# An antibody Fv against a Paenibacillus XRE family transcriptional regulator

Target sequence: MTRIQFRLVEARKKNGLTPNQVSEATGIDMRTLSGLEKGVLRPDPEKLSKLAKLYEVSVDWLRGHINNPKTTLSEDEKAAANAITSYDLAAFLEQPFEHNGKPLNREAKKKLYVMAQLLLDQDD

Starting antibody: VH: QVQLQQSGPELVRPGVSVKISCKGSGHSFTGYLMHWVRQSHVKSLEWIGVIDPDDGLTNYNQRFKGKATMTVDKSSSTAYLELARLTSEDSAIYYCSREISTPDTIEMYWGQGTTLTVSS VL: DIMLTQSPLSLPVSLGDQASISCRSSQGFDPYYYDYELEWYLQKPGQSPKLLIYKVSNRASGVPDRFSGSGSGTDFILKISRVEAEDLGVYYCFQRYTDHRTFGGGTKLEIK

Predicted starting complex, target first:
């Protein structure tokens, strides 16, 4: 939805940073940063990761895929979501879920999987 | 009303340089990006590069580095594309294109094209 | 550089038909990022190109709703639900995901 050059400017300004301060913190030179913020240049994954970390936002938000700047998925969350959407219970059971700092046992994971499938299973 | 008026057709010999102009009107000249694109029978559409008229910052397609030079003249609201050491491979229609971007939308306005013919 | 391969090269249709034009990217975008970097243009005979679709699926200003774009990863499609005479010409996809923006080779939409 929102384009990346505009979110880069928004995130920098929200953090109260000047372009020079971003350049010093990330090692990205000021002309490159200007080009990224104006859409002349496109950020590669390394630069995008550095900027997201500095601005305390997710890469997904910077790219305009989500509306909450703090939302990101861990590798475990991605694996769990893929297992649910692909109906792969065995892959889901391998995920290290916890509740109150304690690992979920196999039966608790099965119940969680079934509840997730029910929530996602919508007939048209 | 956004308009882009390009200079007229060019017929030139190999080895020389040519400079194509693109005059903008109906919009802020320095507030938006200007692209250059060429079209030939062999390669179809090729993106040459983009320039920010505000500060002159450029980004070139690697294949056109050393061949193309993009500049602007803010006082006349005119963008220029200079092409060096012309060969028959450079014969094409050259377009300027104005990118007017907002957070939610892109609008693209194109010049009428400038035909360049490089003949021996 | 990202290479965009369009198919078919030529698409003969009758007026009123549905048309589908494919654009395939040589480099996949992450599934979470696919919808921001692909555009579609129409070039009518003797005219400059005109933007139809940006960010995979968003219609540009003044573009009729019979045009729709979709796709993800490496595979993108432009659909025209009912072809009209003014839709004839060459369609190009265009990516701006990387610094070196690239066009597809074009698909000519023409009357049978």
């Amino acid at each position: 939805m929102t384009r990346i050059q505009f979110r880069l400017v928004e995130a920098r300004k929200k953090n109260g940073l000047t372009p020079n301060q971003v350049s010093e913190a990330t090692g990205i030179d000021m002309r490159t940063l200007s080009g990224l913020e104006k859409g002349v240049l496109r950020p590669d994954p390394e630069k995008l990761s550095k900027l997201a970390k500095l601005y305390e936002v997710s890469v997904d938000w910077l790219r305009g895929h989500i509306n909450n700047p703090k939302t990101t998925l861990s590798e475990d969350e991605k694996a769990a979501a893929n297992a649910i959407t692909s109906y792969d219970l065995a892959a889901f059971l391998e995920q290290p879920f916890e509740h109150n700092g304690k690992p979920l046992n196999r039966e608790a994971k099965k119940k969680l999987y079934v509840m997730a499938q029910l929530l996602l299973d919508q007939d048209d | 009303q956004v308009q882009l008026q390009q200079s007229g057709p060019e017929l030139v010999r190999p080895g020389v340089s040519v400079k194509i102009s693109c005059k903008g009107s109906g919009h802020s000249f320095t507030g938006y990006l200007m692209h250059w694109v060429r079209q030939s029978h062999v390669k179809s559409l090729e993106w040459i590069g983009v320039i920010d008229p505000d500060d002159g910052l450029t980004n070139y397609n690697q294949r056109f580095k050393g061949k193309a030079t993009m500049t602007v003249d803010k006082s006349s609201s005119t963008a220029y594309l200079e092409l060096a050491r012309l060969t028959s491979e450079d014969s094409a229609i050259y377009y300027c294109s104005r990118e007017i971007s907002t957070p939610d939308t892109i609008e693209m306005y194109w010049g009428q094209g400038t035909t360049l013919t490089v003949s021996s | 550089d990202i290479m965009l391969t369009q198919s078919p090269l030529s698409l003969p249709v009758s007026l009123g038909d549905q048309a589908s034009i494919s654009c395939r990217s040589s480099q996949g975008f992450d599934p979470y990022y696919y919808d921001y970097e692909l555009e579609w243009y129409l070039q009518k005979p003797g005219q400059s190109p005109k933007l139809l679709i940006y960010k995979v699926s968003n219609r540009a200003s003044g573009v009729p709703d019979r045009f729709s774009g979709s796709g993800s990863g490496t595979d993108f499609i432009l659909k025209i639900s009912r072809v009209e005479a003014e839709d004839l010409g060459v369609y190009y996809c265009f990516q701006r995901y990387t610094d070196h923006r690239t066009f597809g080779g074009g698909t000519k939409l023409e009357i049978k």

The site on this XRE family regulator includes Arg3 and Phe6 near the N-terminus, a helix bearing Arg31, Ser34 and Lys38, and the loop from Gly39 to Arg42. Numbering runs sequentially along each chain, without an antibody scheme.

Every structure, gain, loss and tie here is computed rather than measured. Each candidate is built on the best design so far, the template, and compared with it.

## The CDR3 loops and light-chain CDR1

What happens with heavy-chain P103V/light-chain D99L? The proline rests against target Phe6 and pairs its backbone with that of Arg3, while the aspartate touches target Leu41 and hydrogen-bonds to the Arg42 backbone.

The candidate ranks far worse and yields no reliable placement on the target. Losing proline's rigidity or aspartate's hydrogen bond could be responsible, but the two cannot be separated.

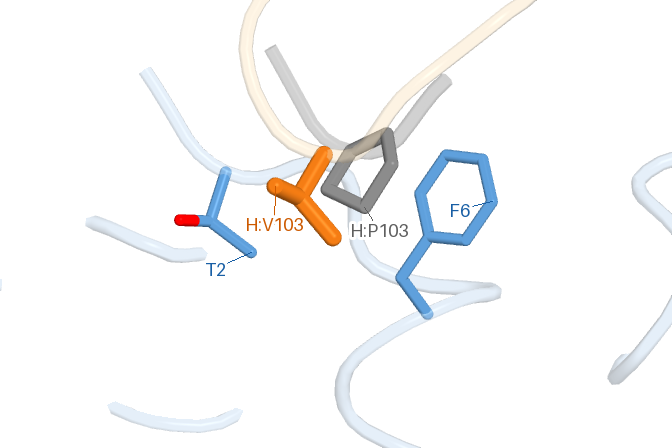
Heavy-chain P103V near target Thr2 and Phe6, with the old side chain gray, the new one orange and target residues blue. The close-ups each come from a single predicted structure, whose polar contacts are dashed; the discussion ignores those that don't recur across predictions.

How does light-chain E37Q fare, replacing a glutamate that forms a salt bridge with target Arg42?

It ranks far worse. Glutamine only grazes Arg42, and heavy-chain Asp55 loses its bridge to target Lys38. Since the amide is close to glutamate in size, the missing charge is the likely cause.

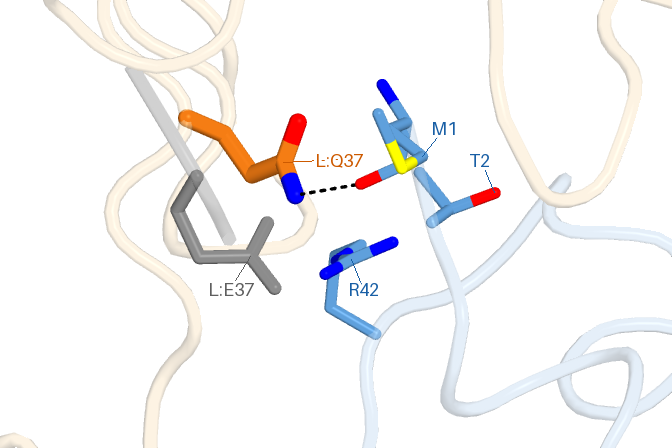
Light-chain E37Q with target Met1, Thr2 and Arg42.

What does light-chain R101F do, where arginine hydrogen-bonds to the backbone of target Gly39 and Val40?

This candidate ranks better and becomes the template. Phenylalanine lies against target Arg42, and light-chain Asp35 gains contact with target Arg63. An uncharged ring probably suits the neighborhood of Arg42 better than another positive charge, enough to outweigh the lost hydrogen bonds.

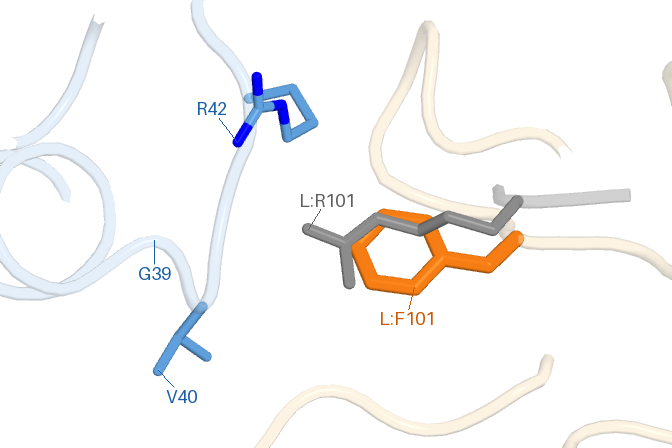
Light-chain R101F with target Gly39, Val40 and Arg42.

What about light-chain R96G, removing an arginine that sits near the like charge of target Arg3 and bonds through its backbone to Arg42?

The result ranks far worse. Glycine keeps the backbone bond, but heavy-chain Ser101 loses its hydrogen bond to target Arg3, and light-chain Asp35 its salt bridge to target Arg63. The arginine may support the surrounding loops in a way that flexible glycine cannot.

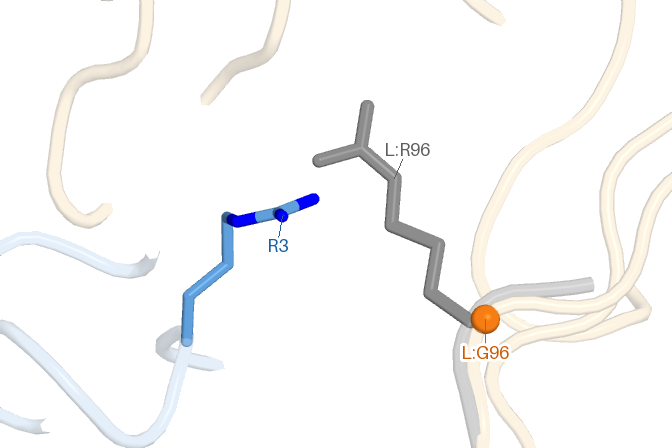
Light-chain R96G beside target Arg3.

Where does light-chain Y34K/E37L land? The tyrosine meets target Pro45 and makes a backbone hydrogen bond to Arg63, while the glutamate lies along target Arg42 in a salt bridge.

It ranks far worse, with no dependable model of the complex. Removing the acid fits the E37Q result, though placing lysine near an arginine-rich surface may also contribute.

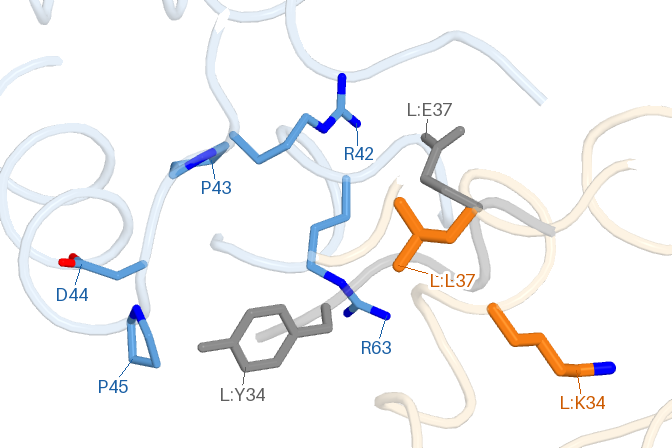
Light-chain Y34K/E37L laid onto the template's pose, with target Arg42, Pro45 and Arg63.

What follows from heavy-chain S101G, given that serine hydrogen-bonds to target Arg3 and touches Phe6?

The candidate ranks worse. Glycine scarcely reaches Arg3, although heavy-chain Thr102 now bonds to it through its backbone, heavy-chain Asp104 bonds to target Thr2, and light-chain Arg96 no longer sits close to target Arg3. These changes apparently cannot repay the loss of the hydroxyl or the added flexibility.

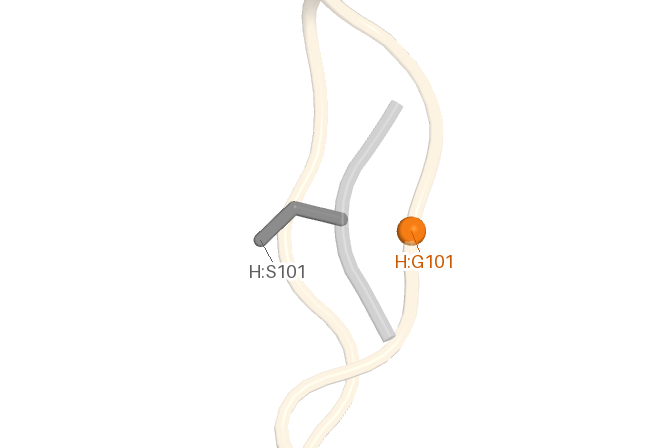
Heavy-chain S101G, with the template laid onto the candidate's pose.

## The Lys38 helix and the patch around Arg63

How does heavy-chain D54G/light-chain Y33F compare? The aspartate forms a salt bridge with target Lys38, and the tyrosine leans on target Pro45.

It ranks about the same, so the template stays. Glycine has no lasting target contact, phenylalanine still covers Pro45, and light-chain Glu37 gains a bridge to target Arg3. The lost bridge and hydroxyl both seem dispensable, unless opposing effects cancel.

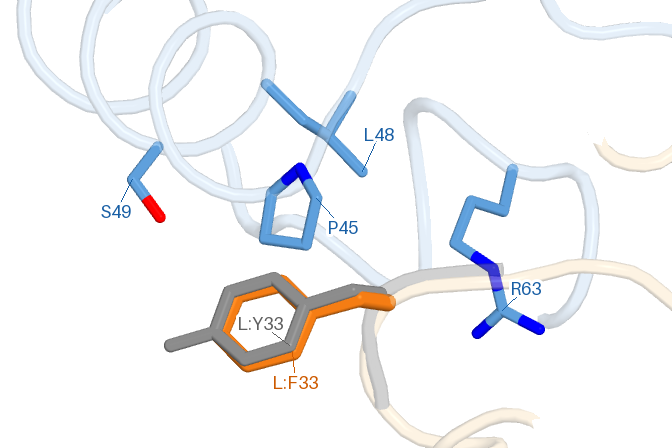
Light-chain Y33F with target Pro45, Leu48, Ser49 and Arg63, the template laid onto the candidate's pose.

What comes of heavy-chain D104G/light-chain Y32V? The aspartate just brushes target Thr2, while the tyrosine rests on target Val59 and bonds through its backbone to Arg63.

This pair ranks worse. Valine keeps the backbone bond but leaves Val59, and glycine holds no steady contact. Heavy-chain Pro103 gains a backbone bond to target Thr2, and light-chain Glu37 a bridge to target Arg3. Lost aromatic packing or a looser heavy-chain loop could explain the decline.

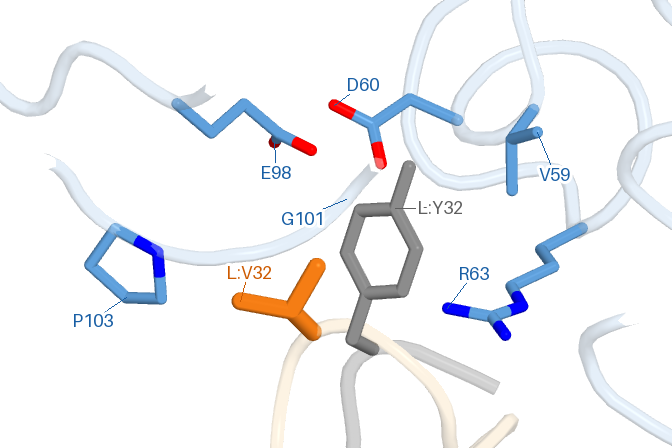
Light-chain Y32V with target Val59, Asp60 and Arg63.

And heavy-chain D55T/light-chain H100Q? The aspartate forms a salt bridge with target Lys38, whereas the histidine has no consistent target contact.

The candidate ranks better, and both substitutions join light-chain R101F in the template. Threonine only skims target Ser34 and Lys38, glutamine finds no steady partner, and heavy-chain Leu57 leaves target Val40. These contacts do not explain the gain. Less crowding of negative charge beside heavy-chain Asp52 and Asp54 is one possibility, but neither substitution can be credited alone.

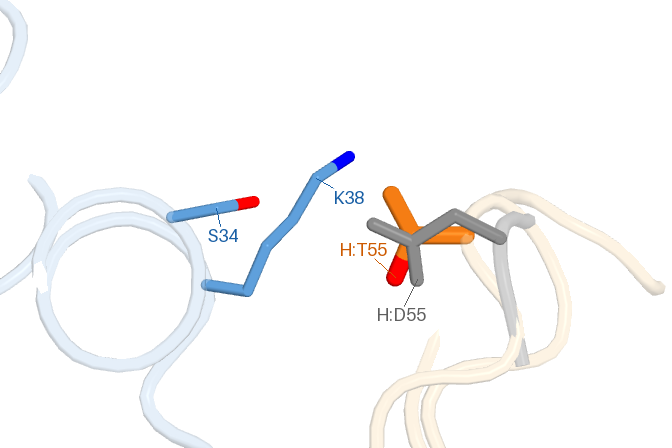
Heavy-chain D55T with target Ser34 and Lys38, the template laid onto the candidate's pose.

## The light chain around target Arg42

What is the effect of light-chain E37H, now that the glutamate bridges to target Arg3 as well as Arg42?

It ranks worse. Histidine hydrogen-bonds to Arg42, but the salt bridges disappear and heavy-chain Leu33 loses contact with target Val40. As with glutamine, a largely neutral side chain seems unable to stand in for the acid.

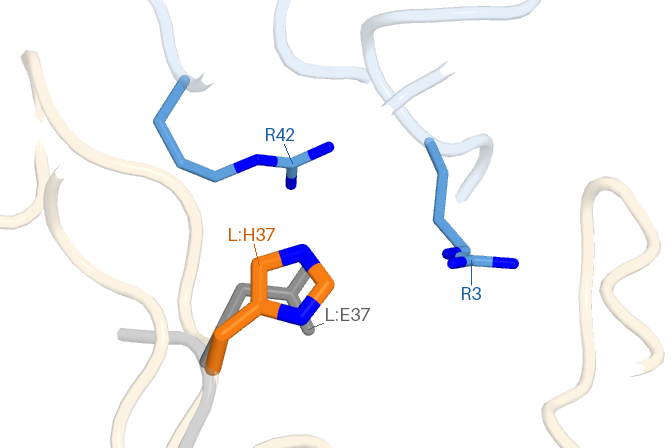
Light-chain E37H with target Arg3 and Arg42, the template laid onto the candidate's pose.

How does light-chain Y97R turn out, where tyrosine makes only glancing contact with target Arg42?

The ranking is essentially unchanged, and the substitution is not kept. Arginine makes equally faint contact, so this position probably lies too far out for its charge to matter much.

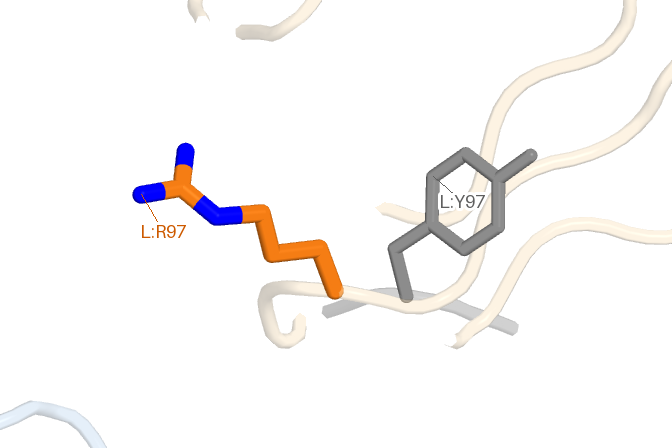
The light-chain Y97R substitution.

## Heavy-chain CDR2 along the target helix

What if heavy-chain D54E lengthens the acid that pairs with target Lys38?

The candidate ranks about level with the template, which stays. Glutamate preserves the salt bridge, and light-chain Lys55 gains a hydrogen bond to the backbone of target Thr2. The flexible target lysine can presumably reach either acid.

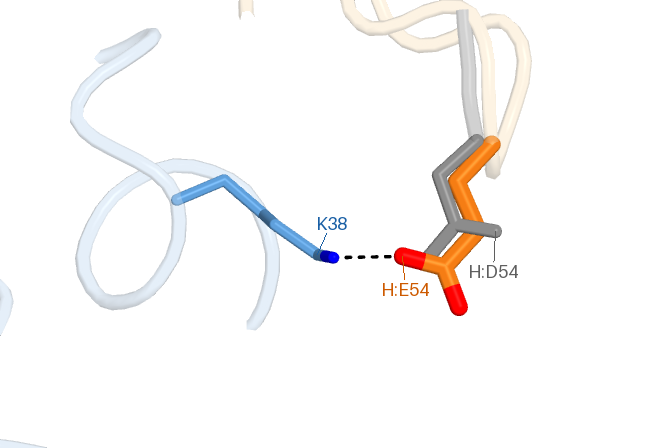
Heavy-chain D54E beside target Lys38.

How does heavy-chain L57E/D104T perform? The leucine lies against target Arg31 and Ser34, and the aspartate lightly touches target Met1 and Thr2.

It ranks far worse. Glutamate hydrogen-bonds to Ser34 without forming a bridge to Arg31, while threonine remains as peripheral as the aspartate. Trading nonpolar packing for another charge in an acidic loop is a plausible cause, though D104T may share responsibility.

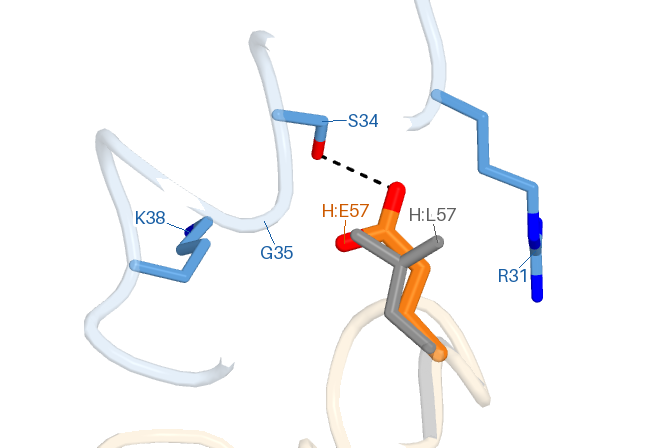
Heavy-chain L57E with target Arg31, Ser34, Gly35 and Lys38, the template laid onto the candidate's pose.

What results from heavy-chain L57P/light-chain P31I? The leucine contacts target Arg31 and Ser34, and the light-chain proline bonds through its backbone to target Arg63.

This candidate ranks worse. The new heavy-chain proline meets target Val40 instead of the helix, and isoleucine retains the backbone bond. Lost helix packing would fit both replacements of the leucine, but adding or removing a proline could also disturb either loop.

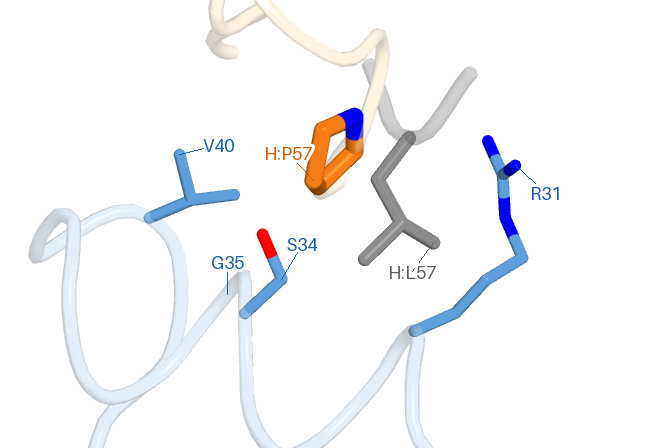
Heavy-chain L57P with target Arg31, Ser34, Gly35 and Val40.

## The whole interface

The best design carries heavy-chain D55T and light-chain H100Q/R101F. It ranks far better than the starting antibody, and its interface is predicted with confidence.

Final antibody: VH: QVQLQQSGPELVRPGVSVKISCKGSGHSFTGYLMHWVRQSHVKSLEWIGVIDPDTGLTNYNQRFKGKATMTVDKSSSTAYLELARLTSEDSAIYYCSREISTPDTIEMYWGQGTTLTVSS VL: DIMLTQSPLSLPVSLGDQASISCRSSQGFDPYYYDYELEWYLQKPGQSPKLLIYKVSNRASGVPDRFSGSGSGTDFILKISRVEAEDLGVYYCFQRYTDQFTFGGGTKLEIK

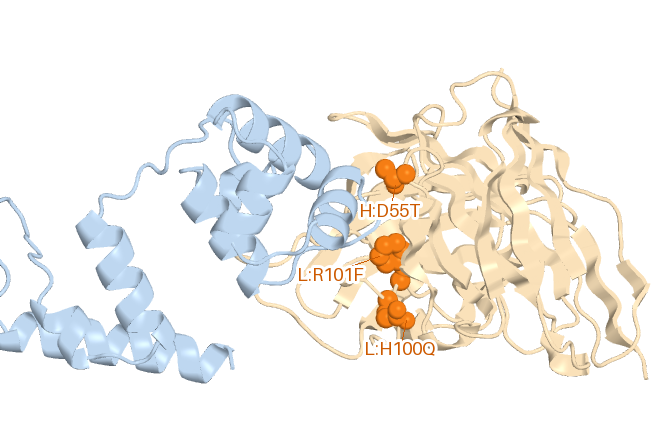
The final complex, with the target pale blue, the antibody pale orange and side chains that differ from the start as orange spheres.

The predictions favor an acid at light-chain position 37, facing target Arg3 and Arg42, and phenylalanine over arginine at light-chain 101. They also favor keeping the hydroxyl of heavy-chain Ser101, and keeping light-chain Arg96 despite its nearby like charge.

Paired substitutions suggest, less firmly, a nonpolar leucine at heavy-chain 57, aromatic rings at light-chain 32 and 34, proline at heavy-chain 103 and aspartate at light-chain 99. Heavy-chain Leu33, Val50 and Asn59 surround target Val40, and heavy-chain Glu99 bridges to target Arg3, but these go untested. Heavy-chain 54 and light-chain 97 tolerate the changes tried, and heavy-chain 55 need not be acidic.

For predicted binding, avoid neutralizing light-chain Glu37, putting glycine at heavy-chain 101 or light-chain 96, and probably giving up the packing against the target's Arg31 and Ser34.